Designing a nanobody against an SseB N-terminal domain-containing protein

A surface that mixes greasy side chains, charged groups and exposed backbone poses a chemical problem: a binder must cover the nonpolar parts while replacing the hydrogen bonds to water that polar atoms lose on burial. The SseB protein N-terminal domain-containing protein from Bacillaceae offers such a site, built from helices, a short strand and loops. All structures and binding effects here are model predictions, so experiments might find otherwise.

Target sequence: MKYTFNLLEKSLIEAMKDNKKIAQFYKTLMNSNLWLVVSSEHGASDILIAEHYVQTMKSAAYRYLPVFSSKYPIEQMLKDEKTVCVSFKDMLPVLNEEIAILLNPDTPLSKLFIPEEIRMLKEDQNYFKQ

Starting nanobody: QVQLVESGGGSAQPGGSLRLSCAVSGSLSDNYFMGWFRQAPGKQRELVARISSSGSSINYADSVKGRFTISRDNGWNTVYLQSNSLKPEDSAVYYCNVYDLIGGDPFNNEYWGQGTQVTVSS

Folding the sequences together gives this model.
């Protein structure tokens, strides 16, 4: 099965090739919708986003929210999980200052967003505008 | 490949000071964060301090504010953690960390040192 990259995924690939394109990637991201996995159990660490509780995960260094640029990775790796599609811009206000975001876990299009990076995006500032 | 080498760990008395250093080699983009995490036995690794490549964003854990200072040299080859007023609770393995916003490795844009032990006597 062939997969065609969407606009967000293409912008990430371009930024990986040329780091000067990171500002365009962020702009595209702020105008993109992402898929989240709805929690089947309301755990203490779940976050309420768009009227659904979504699961967070823990790594050695971060608690993070897994997000997906399309349903394709979810259908391949997570199968029958319930999902919700949410604007990235609408996710930002509900995230606390300690949560990271992990885009497309375990794929070549994976990107970690550390809490400091998320704060930059919430403030509508690019710390690296030069 | 980015490589990180920590130094400056060791033993201190309560109230003492240590200066940790992390030498960074390899290729980084223009857009990254550098910092320090620590992990005590049986505990989750936690952020201690982090600084952006521009220097405009500095973040400290609440437990170290006013006692620890993160800094870097002008060439961004070395990051330092000046650790003053040390407490037994600061005993941990300290890890240097670099986070490259968009790096050359599509699977991993985060790099870790092997760690340096800090032990503060009781």
């Amino acid at each position: 099965m062939k997969y065609t990259f969407n606009l967000l995924e293409k912008s990430l690939i371009e930024a990986m090739k040329d780091n000067k394109k990171i500002a365009q990637f962020y702009k595209t991201l702020m105008n993109s919708n992402l898929w989240l996995v709805v929690s089947s159990e309301h755990g203490a660490s779940d976050i309420l986003i768009a009227e659904h509780y979504v699961q967070t995960m823990k790594s050695a260094a971060y608690r993070y929210l897994p997000v997906f640029s399309s349903k394709y990775p979810i259908e391949q790796m997570l199968k029958d999980e319930k999902t919700v599609c949410v604007s990235f811009k609408d996710m930002l206000p509900v995230l606390n200052e300690e949560i990271a975001i992990l885009l497309n876990p375990d794929t070549p299009l994976s990107k970690l967003f550390i809490p400091e990076e998320i704060r930059m995006l919430k403030e509508d500032q690019n710390y690296f505008k030069q | 490949q980015v490589q990180l080498v920590e130094s400056g760990g060791g033993s201190a008395q309560p109230g003492g000071s240590l200066r940790l250093s992390c030498a960074v080699s390899g290729s980084l983009s223009d857009n990254y964060f550098m910092g320090w995490f620590r992990q005590a036995p049986g505990k989750q690794r936690e952020l201690v301090a982090r600084i952006s490549s521009s220097g405009s964003s500095i973040n400290y854990a609440d437990s170290v504010k006013g006692r620890f200072t993160i800094s870097r040299d002008n060439g961004w080859n070395t990051v330092y953690l000046q650790s003053n007023s040390l407490k037994p609770e600061d005993s941990a393995v300290y890890y240097c960390n670099v986070y490259d916003l968009i790096g050359g490795d599509p699977f991993n844009n985060e790099y870790w040192g092997q760690g340096t032990q800090v032990t503060v006597s009781s």

The nanobody begins with its third binding loop, CDR3, against the target's strand around L112 and the helical surface around A15 and I22. CDR1 and CDR2 reach target residues including F128 and E116, while the framework meets the target loop around A61. Each variant is made from, and compared with, the best design so far, called the reference. Swaps always refer to the nanobody.

The first swap is L101Y in CDR3, where leucine rests against target I22, E117 and F128 and its backbone hydrogen-bonds to K111. The variant scores below the reference and is dropped. It has no reliable predicted placement on the target, perhaps because the rigid tyrosine ring is too large for this space.

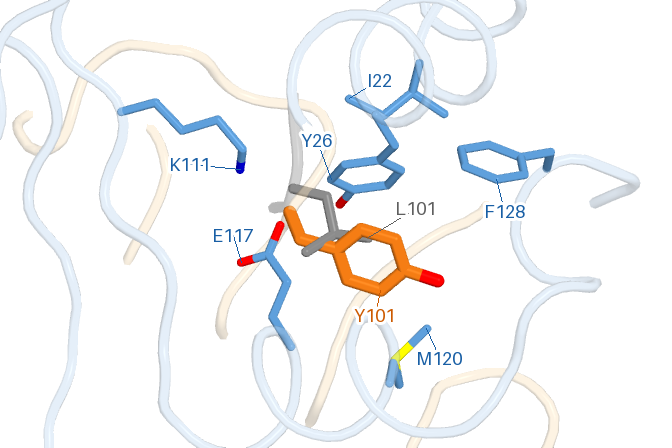
L101Y, with the old side chain in gray, the new one in orange, and target residues including I22, Y26 and F128 in blue. Each close-up shows one of several predicted models, with close polar atoms joined by dashes; the text follows the consensus of the predictions, so the two can differ.

N31F puts an aromatic ring in CDR1, in place of an asparagine that lies against target F128. The modelled interface deteriorates, so N31 stays. No dependable arrangement of the complex emerges, suggesting that an aromatic neighbour does not guarantee room for another ring.

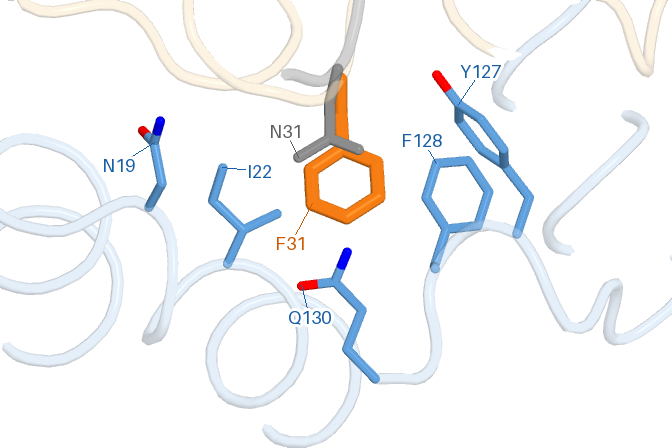
N31F beside target N19, Y127 and F128.

In CDR2, R50F replaces an arginine that hydrogen-bonds to target Y62, touches I114 and forms a salt bridge with E116. This swap is predicted to destabilize the complex and is set aside. The binding geometry becomes uncertain, plausibly because phenylalanine supplies neither charge nor hydrogen bond donors.

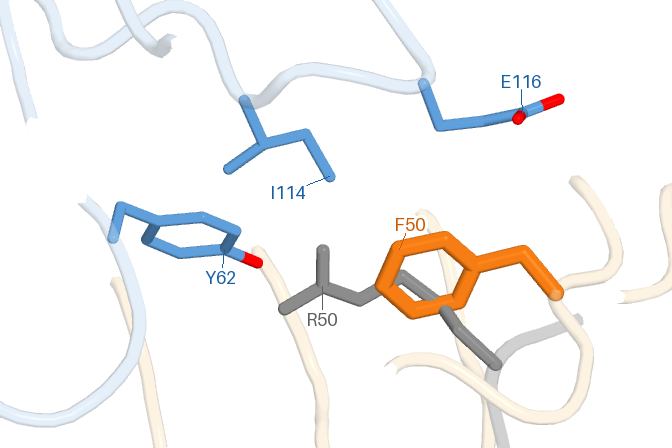
R50F with target Y62, I114 and E116.

N59G removes a CDR2 side chain that contacts and hydrogen-bonds to target E116. The result is inferior by the score, and N59 is retained. The nanobody cannot be placed with confidence; losing the amide and loosening the backbone may both contribute.

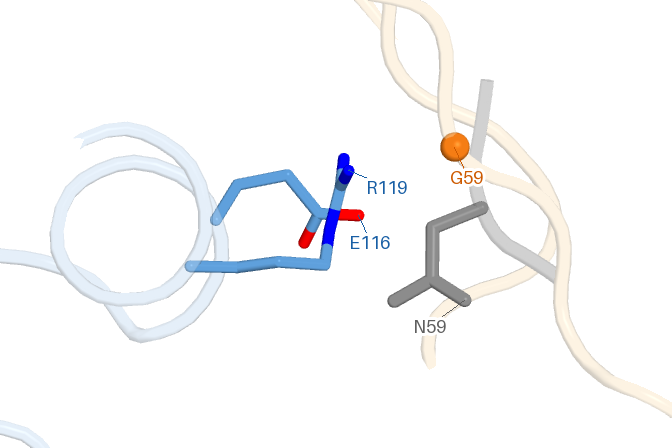
N59G near target E116 and R119.

S54Y enlarges a CDR2 serine that only grazes target Y127. The swap is expected to reduce affinity, leaving the starting design as the reference. Without a trustworthy structure for the variant, the contacts cannot say why.

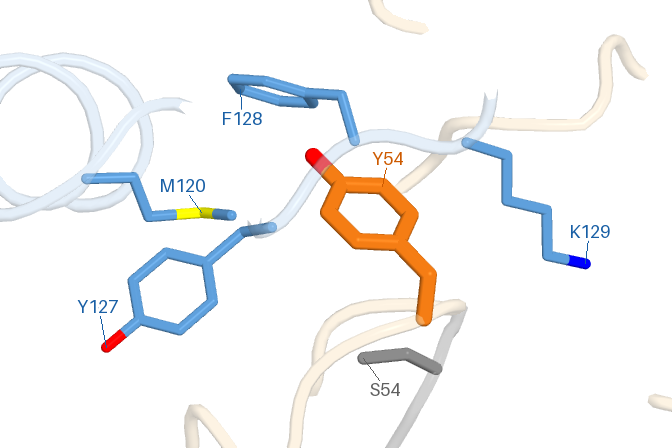
S54Y alongside target M120, Y127 and F128.

F107G strips from CDR3 a ring that leans on target T107 and P108. The modelled interface improves, and this variant becomes the reference. Glycine merely brushes target T107, P108 and S110, but nanobody N109 gains a hydrogen bond to the backbone of target L112, and framework R45 settles against target A60. Removing the ring may let the loop approach the strand more comfortably, so a residue that makes contacts can still be a hindrance.

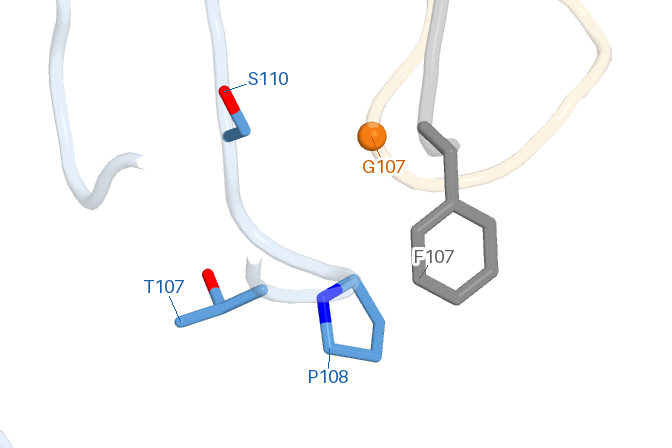
F107G next to target T107, P108 and S110.

L101Q changes the CDR3 leucine, which now sits among target I22, Y26 and F128 with its backbone bonded to K111. The variant scores far above the reference and replaces it. Glutamine keeps those contacts and adds a hydrogen bond to target Y26. Nanobody F33, Y99 and I102 gain contact with target Y127, F128 and F25, respectively, while some packing on target N19, Y62 and I114 is lost. Unlike the bulky tyrosine tried earlier, glutamine probably suits this partly polar space by carrying its polar tip on a slender, flexible stem.

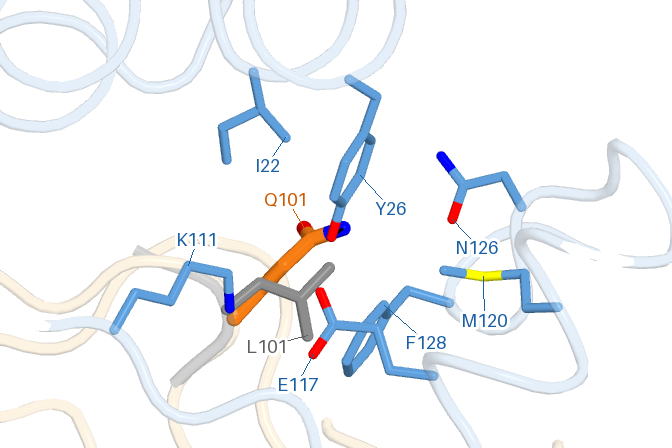
L101Q among target I22, Y26, K111 and F128.

S57W places tryptophan in CDR2, where serine makes only glancing contact with target Y127. The modelled interface deteriorates sharply, and the swap is discarded. No convincing placement is found, possibly because the broad ring crowds this edge of the site.

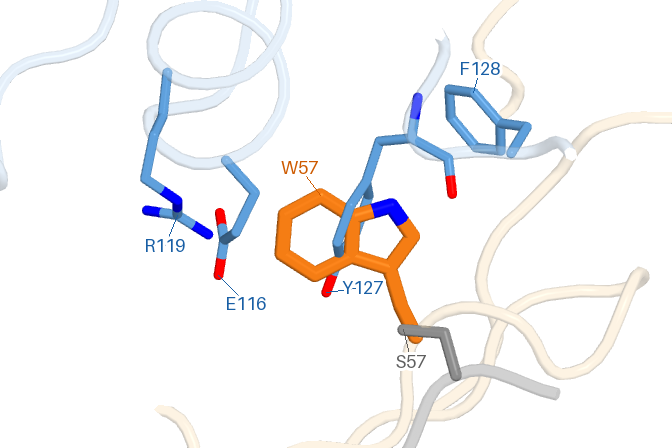
S57W laid onto the earlier design's pose, near target E116, R119 and Y127.

G107S adds a small side chain to the CDR3 glycine, which now shares a backbone-to-backbone hydrogen bond with target P108. The variant is far inferior by the score, so glycine remains. Its position on the target is unresolved. Since both serine and phenylalanine fare worse than glycine, the loop may need a backbone shape or close approach that side chains hinder.

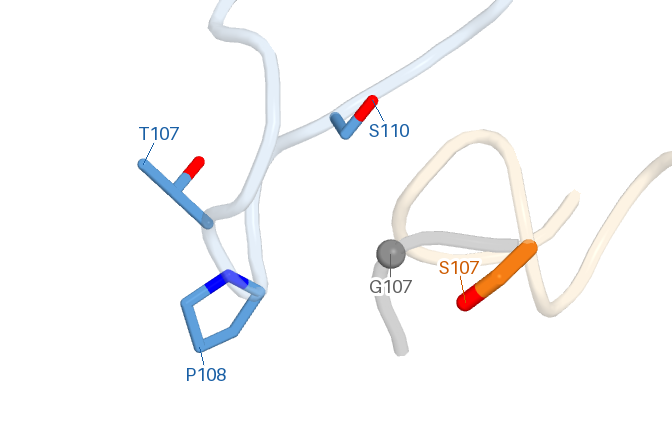
G107S overlaid on the earlier design's pose, with target T107, P108 and S110.

I102A shortens a CDR3 isoleucine nestled among target A15, M16, I22, F25 and K111. This is expected to reduce affinity greatly, and I102 is kept. The complex no longer has a well-defined predicted structure. Alanine's methyl group is probably too small to cover this largely hydrophobic patch.

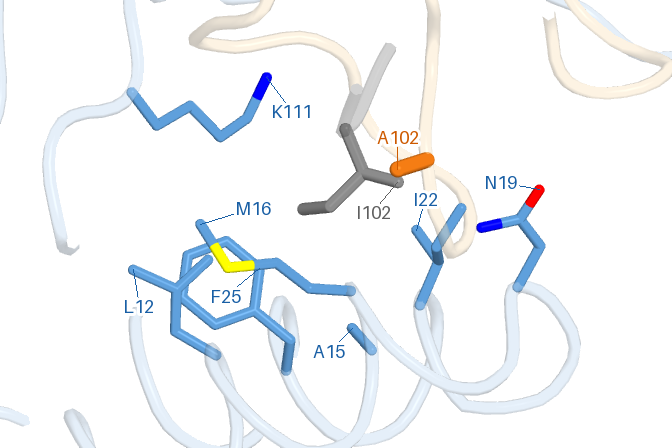
I102A on the earlier design's pose, among target A15, M16, I22 and F25.

S54Q lengthens the CDR2 serine, now lightly touching target Q130. The variant scores far below the reference and is not carried forward. Glutamine finds no lasting partner. Nanobody Y99 loses its packing on target F128, and N109 its packing on target L112, although contacts form with target I114, E116 and E117. The cost may lie in this rearrangement, but how the swap would cause it is unclear.

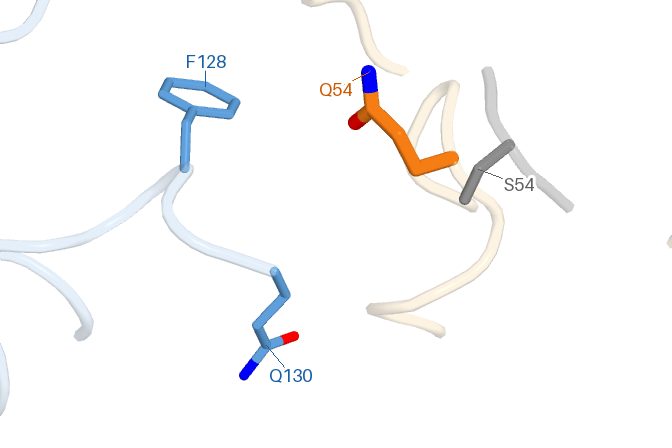
S54Q with target F128 and Q130.

Y99R replaces a CDR3 tyrosine that lies against target L112, I114 and F128 and hydrogen-bonds to K111, E117 and the L112 backbone. The swap is predicted to destabilize the complex severely, and the reference stands. No reliable binding mode remains. Arginine could in principle pair with target E117, but it likely cannot reproduce the ring's packing and may be repelled by target K111.

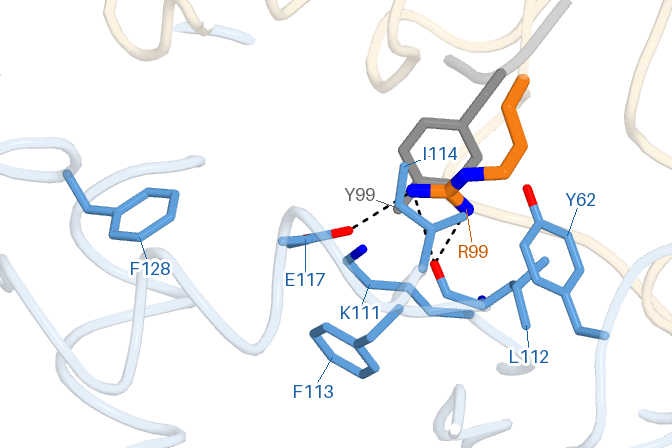
Y99R beside target K111, L112, I114 and E117.

S57K gives CDR2 a lysine in place of the serine that skims target Y127. This variant is superior by the score and becomes the reference. Lysine lies along target Y127 and hydrogen-bonds to its backbone. Elsewhere, nanobody R45 gains contact with target A61, and nanobody R50 loses its salt bridge to target E116. A thin, flexible chain ending in a donor seems able to reach a carbonyl that serine is too short for, without tryptophan's bulk.

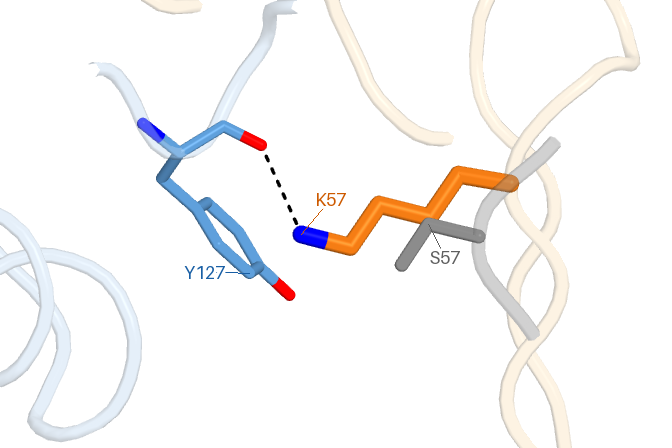
S57K and target Y127.

In CDR1, S29N alters a serine in faint contact with target N19. The modelled interface deteriorates, so S29 stays. Asparagine engages N19 no more than serine does, while the backbone of nanobody D30 loses its bond to that residue and nanobody K57 stops packing on target Y127. These losses may outweigh the return of the salt bridge between nanobody R50 and target E116.

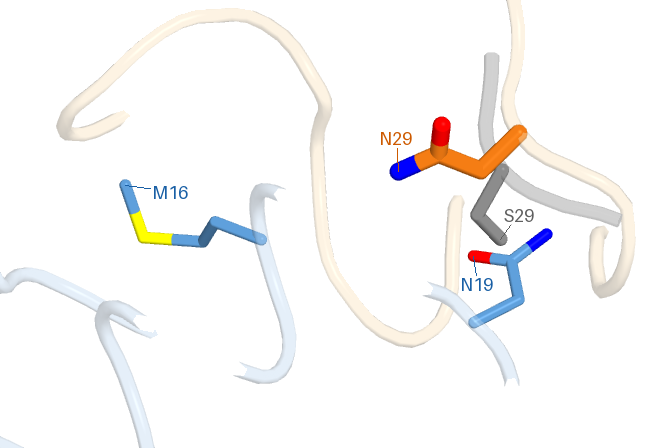
S29N near target M16 and N19.

D100E extends by one methylene a CDR3 aspartate that scarcely meets target K111 and F128. The variant is far inferior by the score and is dropped. Glutamate only grazes K111. Polar contacts form elsewhere with target Y62, K111 and E116, but nanobody N31 and F33 come away from target F128, and nanobody R50 loses a hydrogen bond to target Y127. Aspartate may help shape the loop, so that even a conservative swap disturbs its surroundings.

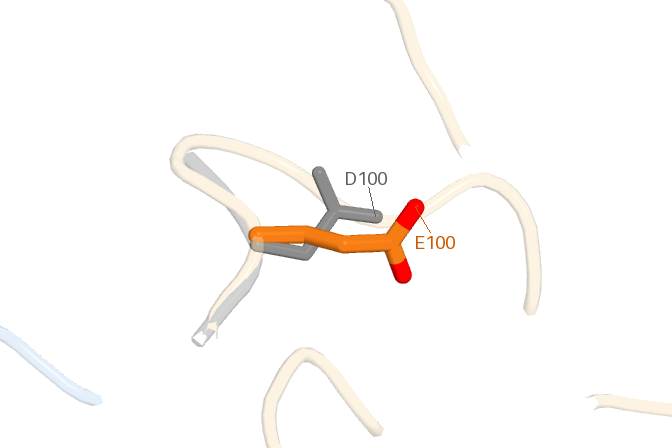
D100E, with no target residue close enough to be drawn.

Y99R is now made in the reference carrying K57. Here tyrosine contacts target L112, I114, Y127 and F128 and hydrogen-bonds to E117 and the backbones of L112 and I114. The variant scores far below the reference, and tyrosine is retained. Placement is again uncertain, which supports the idea that this position needs a ring with a polar tip.

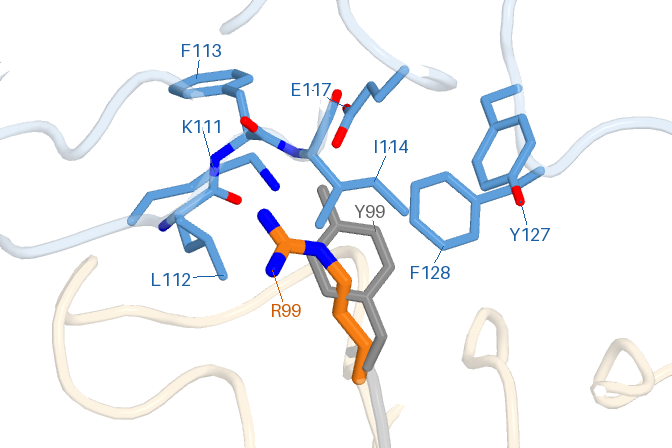
Y99R superimposed on the earlier design's pose, with target L112, I114, E117 and Y127.

N109R changes a CDR3 asparagine that sits against target K111 and L112 and hydrogen-bonds to the L112 backbone. A large reduction in affinity is expected, so N109 remains. Arginine bonds to the backbone of target S110 instead. Nanobody N31 and F33 lose contact with target F128 and Y127, respectively, while packing on target I114 and N19 appears. The longer chain probably cannot fit against the strand as asparagine does, shifting the wider interface.

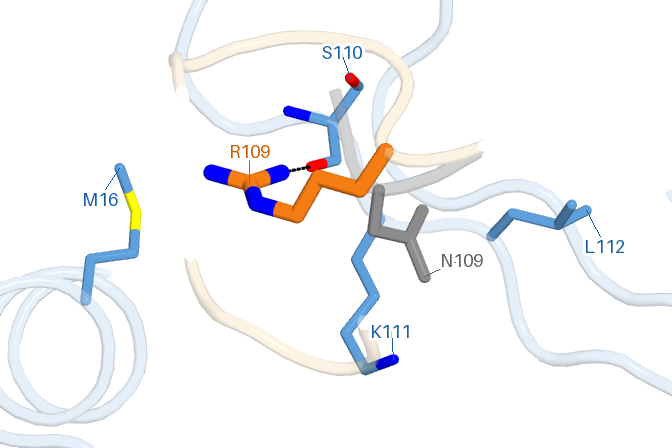
N109R alongside target S110, K111 and L112.

G104K adds a lysine to CDR3, where glycine has no persistent target contact. The swap is predicted to stabilize the complex and is kept. Lysine hydrogen-bonds to target N19 and the backbones of A15 and M16. Nanobody I102 gains contact with target L12, nanobody E110 bonds to target Y62, and nanobody D30 now bonds to target N19 through its side chain instead of its backbone. The ammonium group likely caps the end of the target helix, where exposed carbonyls welcome a positive donor.

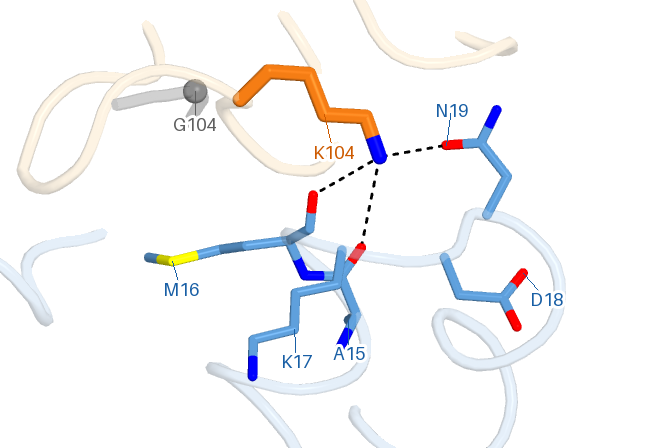
G104K with target A15, M16 and N19.

The best design overall is F107G+L101Q+S57K+G104K. It scores far above the starting nanobody, and its interface is predicted with confidence.

Final nanobody: QVQLVESGGGSAQPGGSLRLSCAVSGSLSDNYFMGWFRQAPGKQRELVARISSSGSKINYADSVKGRFTISRDNGWNTVYLQSNSLKPEDSAVYYCNVYDQIGKDPGNNEYWGQGTQVTVSS

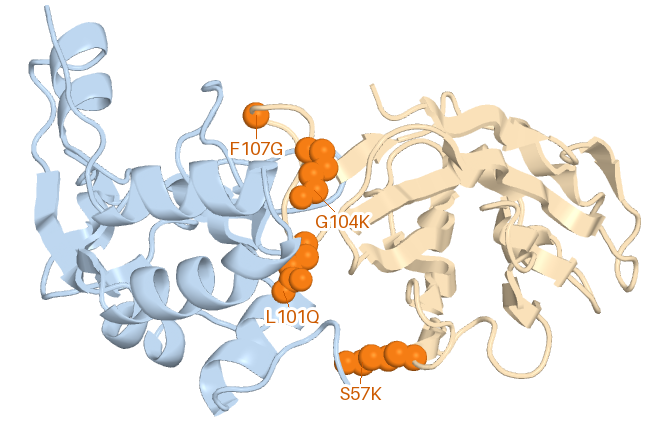
The whole final complex, with the target in pale blue, the nanobody in pale orange and side chains that differ from the start as orange spheres.

For this target, the predictions favor an interface carried by CDR3. Y99 lays a ring on the target strand and the aromatic pair Y127 and F128 while making hydrogen bonds. I102 supplies hydrophobic bulk for the helical patch. Position 101 favors slender, polar glutamine beside target I22, Y26 and F128, although its hydrogen bond to Y26 is absent from the final model. Glycine at 107 and a short amide at 109 let the loop meet the target's backbone.

Around this core, the predictions favor lysines at nanobody positions 57 and 104, where they reach backbone carbonyls. Framework F37, Q44, R45 and W112 meet the target loop around A61, though no swap tests them. The models argue against aromatic rings at nanobody positions 31, 50, 54, 57 and 101, arginine at 99 or 109, trimming N59 or I102, and lengthening S29, S54 or D100. Where contacts trade off, they tend to favor keeping those with target Y127 and F128 over regaining a salt bridge to E116.